A tyrosine on a β strand marks the binding site on CcmA, a cell shape determination protein from Frondihabitans. The site combines strand residues with several loops, one of which carries prolines and an arginine. The binder is a nanobody.

Target sequence: MKKLSGAVSHPLVVEEPLVLTGTALRGALVCDGGSLDLRGAVADKLTIEPGGYVLLSGTCTGSIVVHPGALLEISGTVTGQISRNDGEVWAMAGATIGGRMVGSGGFFVEPDPSAPRAVDPPRFRIAGQGTLVDVVS

Starting nanobody: EVQLVESGGGVVQPGGSLRLSCAASGFTMLPIYMYWYRQAAGIERELIASINIFGDAKYVDSVKGRFTISRDNSENTMYLQMNSLRAEDTGLYYCAAEATQRPKPRSYWGQGTLVTVSS

All structures and binding effects described here are computed, and none is measured in a laboratory. Numbering runs sequentially along each chain, without an antibody scheme.

At the start, that tyrosine, target Y53, meets binder I32, I53 and F54, while the target's P113 to V119 loop lies against both CDR and framework residues. Each mutant is compared with its parent, the best design so far.

What effect does F54N have on how well the binder recognises the target?

Result: Predicted recognition suffers greatly. In CDR2, F54 rests against target M1, S35, L36, D37, Y53 and L55. With asparagine, no reliable bound arrangement emerges. A small polar amide probably cannot replace the broad nonpolar face of the ring. F54 stays.

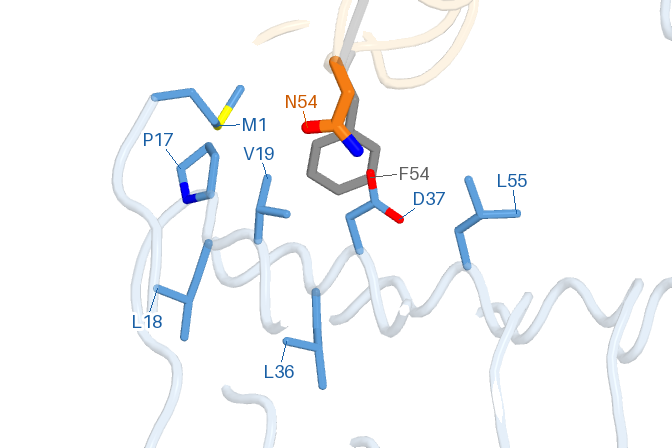
F54N overlaid on the parent's pose, with the old side chain gray, the new one orange and target residues, including M1, L36, D37 and L55, blue. These views use one predicted model apiece and draw its polar contacts as dashes; the text goes by what most predictions agree on, which may be fewer bonds.

Are Y35H, S50T and Y59E together likely to strengthen binding?

Result: No, they are predicted to weaken it. Y35 in CDR1 hydrogen bonds to target R117 and contacts A118 and V119. In CDR2, S50 bonds to the R117 backbone and touches P116, while Y59 grazes S114 and P116. None of the replacements holds a lasting contact. The binder shifts, and its framework Y37 and L47 lose target V119 and A118, respectively. A looser hold on the loop is the likely cause, though no single mutation can be blamed. The parent stays.

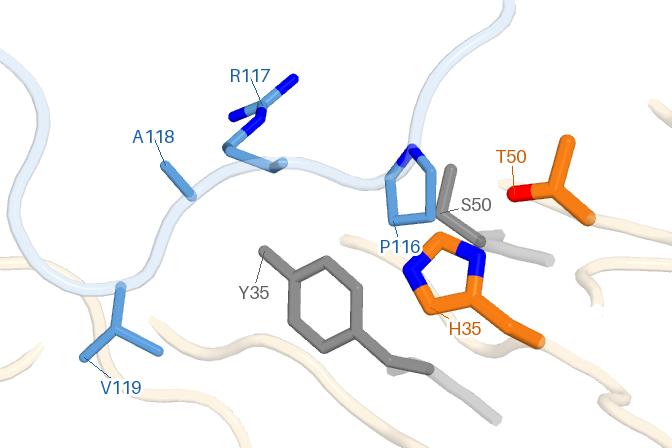
Y35H and S50T beside target P116, R117, A118 and V119.

True or false: the mutant with I32A, K58N and Q101N would outperform the parent in binding the target.

Result: False, it is predicted to underperform badly. I32 in CDR1 contacts target Y53 and L71. K58 in CDR2 bonds to the target's P113 backbone and lies along A115 and P116, while Q101 in CDR3 only brushes G69. The mutant cannot be placed with confidence and is dropped. Shorter side chains may loosen the hold on strands and loop at once, but their effects cannot be separated.

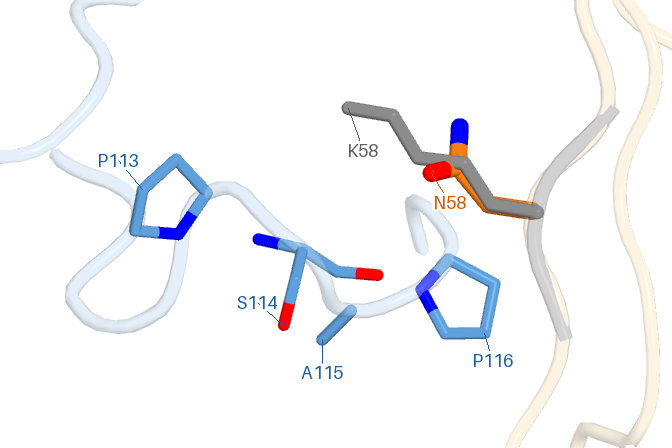
K58N overlaid on the parent's pose, near target P113, S114, A115 and P116.

Does F54L weaken or strengthen binding to the target?

Result: It greatly weakens predicted binding. The contacts of F54 around target Y53 and L55 give way to an uncertain placement. Leucine is hydrophobic too, so the ring's size and flatness probably matter as well. F54 is kept.

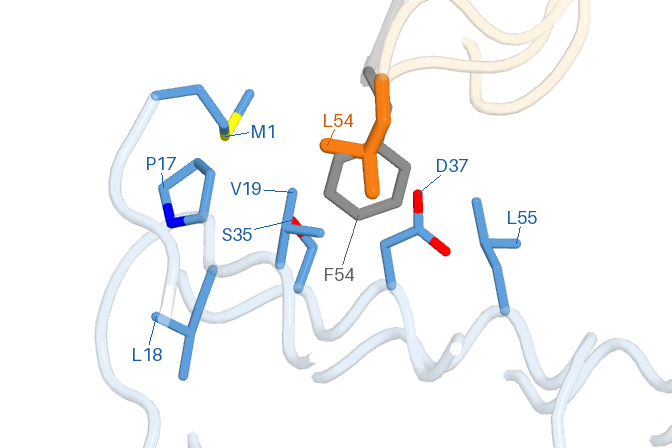
F54L among target residues including M1, S35, D37 and L55.

How does I53L affect recognition of the target?

Result: Predicted recognition looks essentially the same. Binder I53 in CDR2 leans on target Y53, whereas leucine lightly touches M1, P17 and S35. The position seems to tolerate a differently branched side chain of equal size. With no gain, I53 stays.

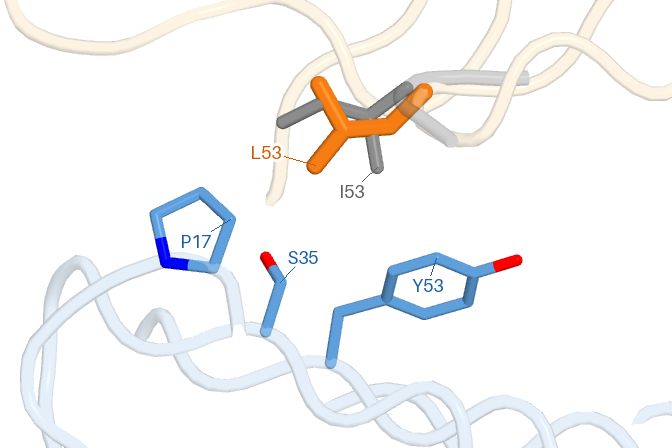
I53L beside target P17, S35 and Y53.

Is the CDR3 combination T100L, P103G and P105F likely to strengthen binding?

Result: Yes, and the predicted gain is large. T100 gives up a hydrogen bond to the target's G51 backbone, and leucine settles against G69, A70, L71 and E88. The backbone bond from P103 to target G69 also goes, leaving glycine just brushing E88. Where P105 touches E88, phenylalanine reaches target L71 and W90. Binder S50 loses contact with P116. Added nonpolar burial may outweigh the lost bonds, though no mutation earns the credit alone. This mutant becomes the parent.

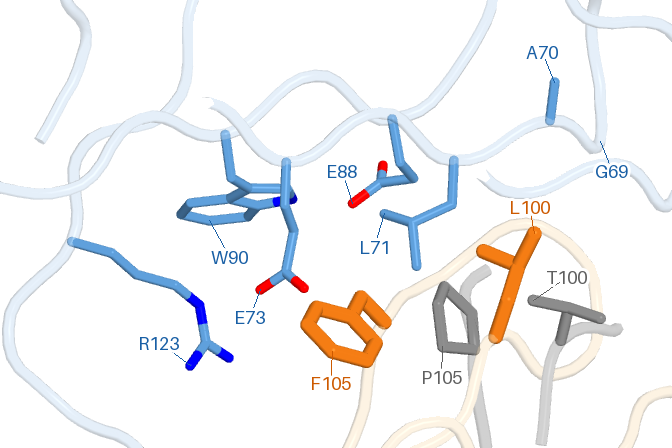
T100L and P105F near target residues including G69, A70, L71, E88 and W90.

True or false: adding Y33W, Y59L and L100F would improve on the parent's binding.

Result: False, the mutant is expected to fall far short. In CDR1, W33 keeps the tyrosine's hydrogen bond to target E73 but loses its close fit against E73 and R117. Position 59 loses a faint touch on P116. F100 retains target G69, A70 and L71 but not E88, and binder Y35 loses A118. The bulkier rings may fit poorly, although neither is tested alone. The parent stays.

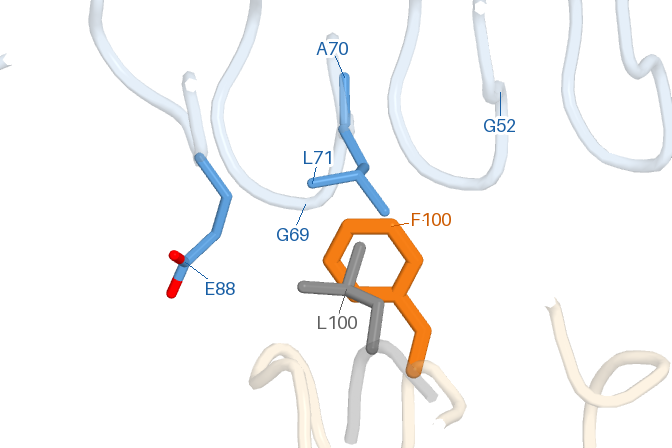
L100F beside target G52, G69, A70, L71 and E88.

Does Y33K weaken or strengthen binding?

Result: It weakens binding in the prediction. Lysine leaves the tyrosine's partners, target E73 and R117, and bonds to the P113 backbone, while binder Y35 loses A118. Although lysine could in principle pair with E73, the positive charge of R117 may discourage it. Y33 is retained.

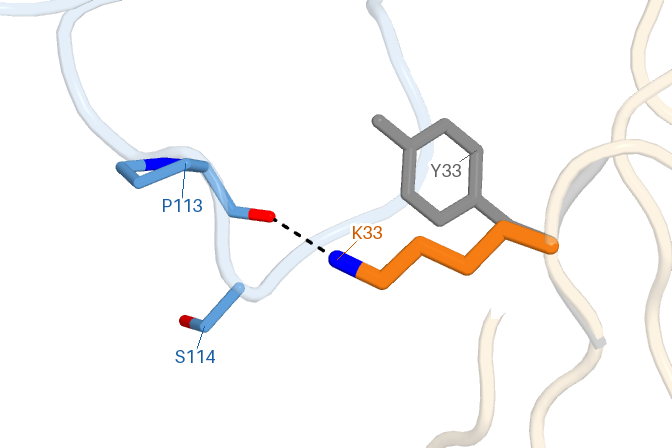
Y33K near target P113 and S114, with the parent overlaid on the mutant's pose.

What does I32F do to recognition of the target?

Result: Modelled recognition suffers severely. Isoleucine fits against target Y53 and L71, but phenylalanine yields no dependable complex. The ring is plausibly the wrong size or shape for this space. I32 stays.

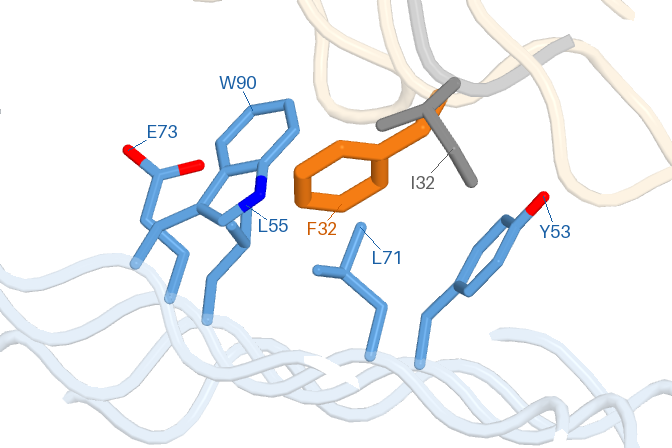
I32F among target Y53, L55, L71, E73 and W90.

Is Y33F likely to strengthen binding?

Result: No, it is expected to weaken it. Phenylalanine still contacts target R117 and now touches W90, but it lacks the hydroxyl that bonds to E73. That bond appears to be worth more than the new nonpolar contact, and Y33 stays.

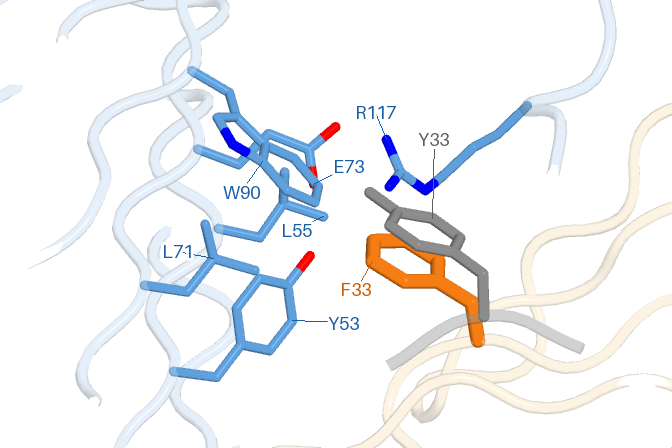
Y33F near target residues including E73, W90 and R117.

True or false: the mutant with Y35R, Y59F and K104T would bind better than the parent.

Result: False, it is predicted to do far worse. R35 touches target P113 in place of the tyrosine's R117, A118 and V119. F59 loses a glancing contact with P116. In CDR3, K104T removes a positive charge near target R125 but makes no stable contact. The binder shifts, its Y33 gaining W90 and its L47 trading A118 for P113. Repulsion between R35 and target R117 could contribute, but is not isolated here. The parent stays.

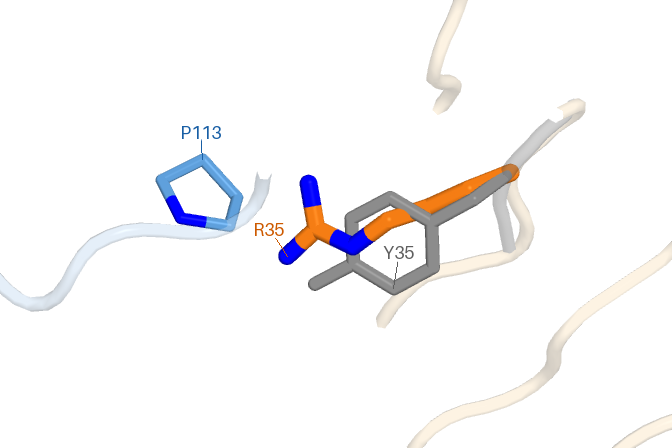
Y35R near target P113, with the parent overlaid on the mutant's pose.

Does F105E weaken or strengthen binding to the target?

Result: It strengthens predicted binding. The ring's contacts with target L71 and W90 vanish, and glutamate finds no consistent partner, so the benefit seems indirect. Neighbouring binder R106 gains a salt bridge to target E88, despite also nearing the positive R117, and binder S50 regains P116. E105 is carried forward.

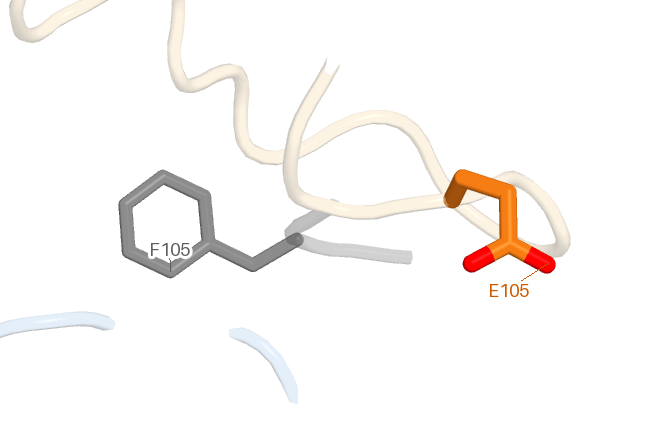
F105E, with the parent overlaid on the mutant's pose and no target residue near enough to draw.

How well does the binder recognise the target after I32L?

Result: Recognition is predicted to suffer greatly. I32 sits against target Y53, yet its isomer leaves the binding arrangement unresolved. Since size and hydrophobicity hardly change, the position of the branch probably matters. I32 stays.

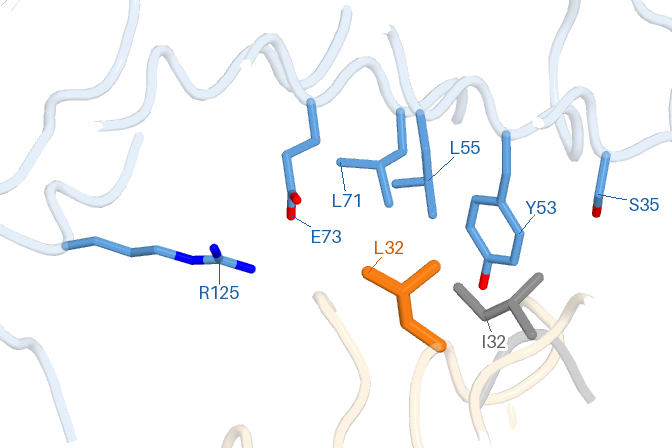
I32L among target residues including S35, Y53, L55 and L71.

Is R102Y likely to strengthen binding?

Result: No, the prediction is weaker binding. R102 in CDR3 skims target D32 and P50. Tyrosine sits more firmly on P50, and binder L100 gains contact with target Y53. These contacts do not explain the decline. R102 stays.

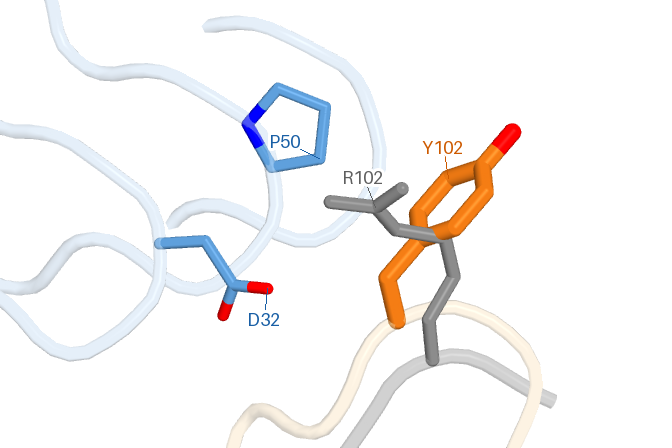
R102Y beside target D32 and P50.

True or false: the M29N mutant would outperform the parent in binding.

Result: True, it is predicted to outperform it. In this parent, M29 in CDR1 lies against target G51. Asparagine instead hydrogen bonds to target D32 and contacts G33. A short amide seems well matched to this acidic loop, and the mutant becomes the parent.

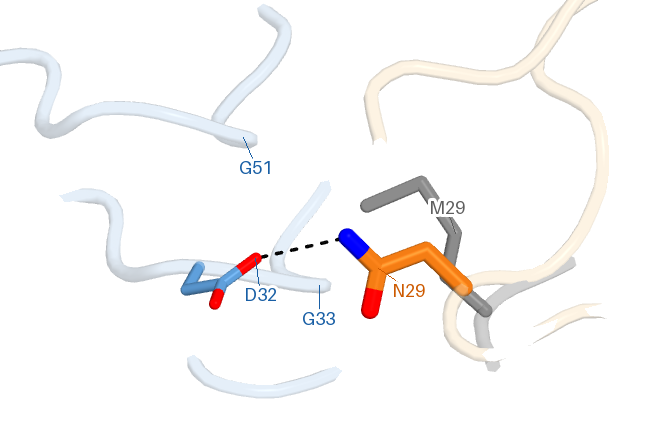
M29N beside target D32, G33 and G51.

Does I32Q weaken or strengthen binding?

Result: It weakens computed binding. Glutamine still touches target Y53, so a lost partner is not the explanation. Its flexible, polar side chain may fit the space while complementing the ring less well than isoleucine does. I32 is kept.

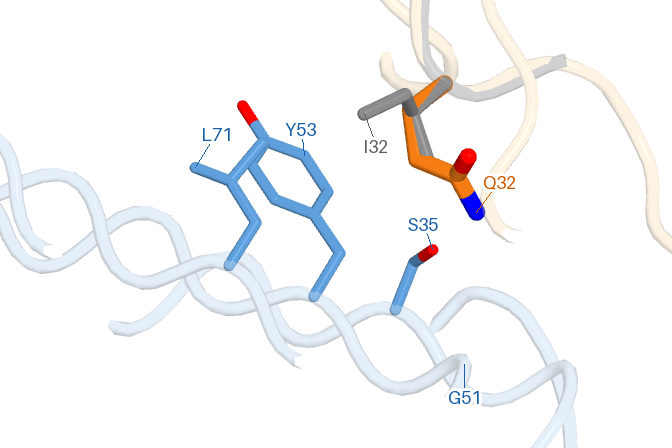
I32Q among target S35, G51, Y53 and L71.

What effect does F54N have on recognition when made in the current parent?

Result: Predicted recognition again suffers greatly. F54 still spans the target patch that includes M1, D37, Y53 and L55, and asparagine again gives no trustworthy placement. The changes in CDR1 and CDR3 apparently cannot make up for the missing ring. The parent stays.

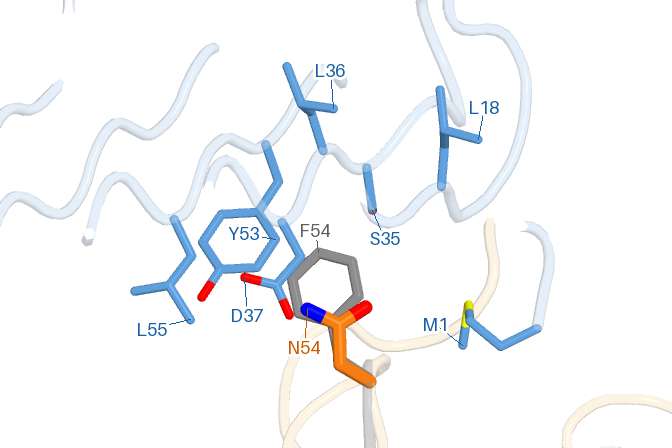
F54N overlaid on the parent's pose, near target residues including M1, S35, D37, Y53 and L55.

The best design overall carries M29N, T100L, P103G and P105E. It is predicted to bind far better than the start, with a confidently modelled interface.

Final nanobody: EVQLVESGGGVVQPGGSLRLSCAASGFTNLPIYMYWYRQAAGIERELIASINIFGDAKYVDSVKGRFTISRDNSENTMYLQMNSLRAEDTGLYYCAAEALQRGKERSYWGQGTLVTVSS

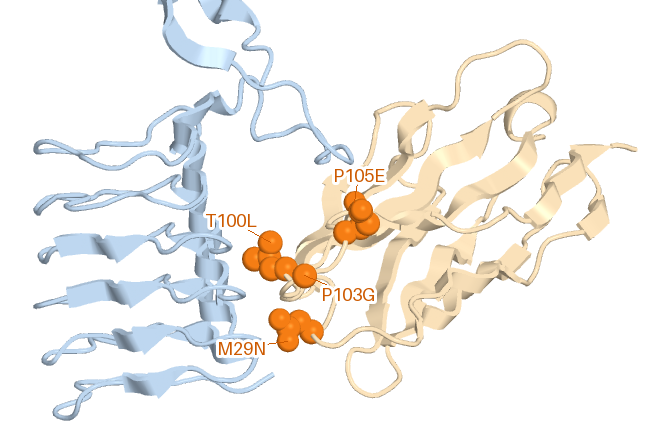
The whole final complex, with the target pale blue, the binder pale orange and side chains that differ from the start as orange spheres.

The predictions favor precisely shaped hydrophobic side chains around target Y53: phenylalanine at binder position 54 and isoleucine at 32. Even leucine is a poor substitute at either, whereas position 53 accepts it. Position 33 does best with tyrosine, whose hydroxyl bonds to target E73 while its ring meets R117.

Along the target's P113 to V119 loop, the favored design keeps hydrogen bonds from binder Y35, Y37, S50 and K58, a salt bridge from E98 to target R117, and nonpolar support from L47, V60 and W109. None of these is mutated alone, so their individual weights are uncertain.

Elsewhere, the predictions favor asparagine at binder position 29, facing target D32. They also favor a CDR3 that combines L100, finally resting against target G51 and Y53, with G103 and E105, and in which R106 pairs with target E88. They advise against reshaping binder positions 32 or 54, removing the hydroxyl at 33, placing tyrosine at 102, or giving up the hold on the target's R117 loop.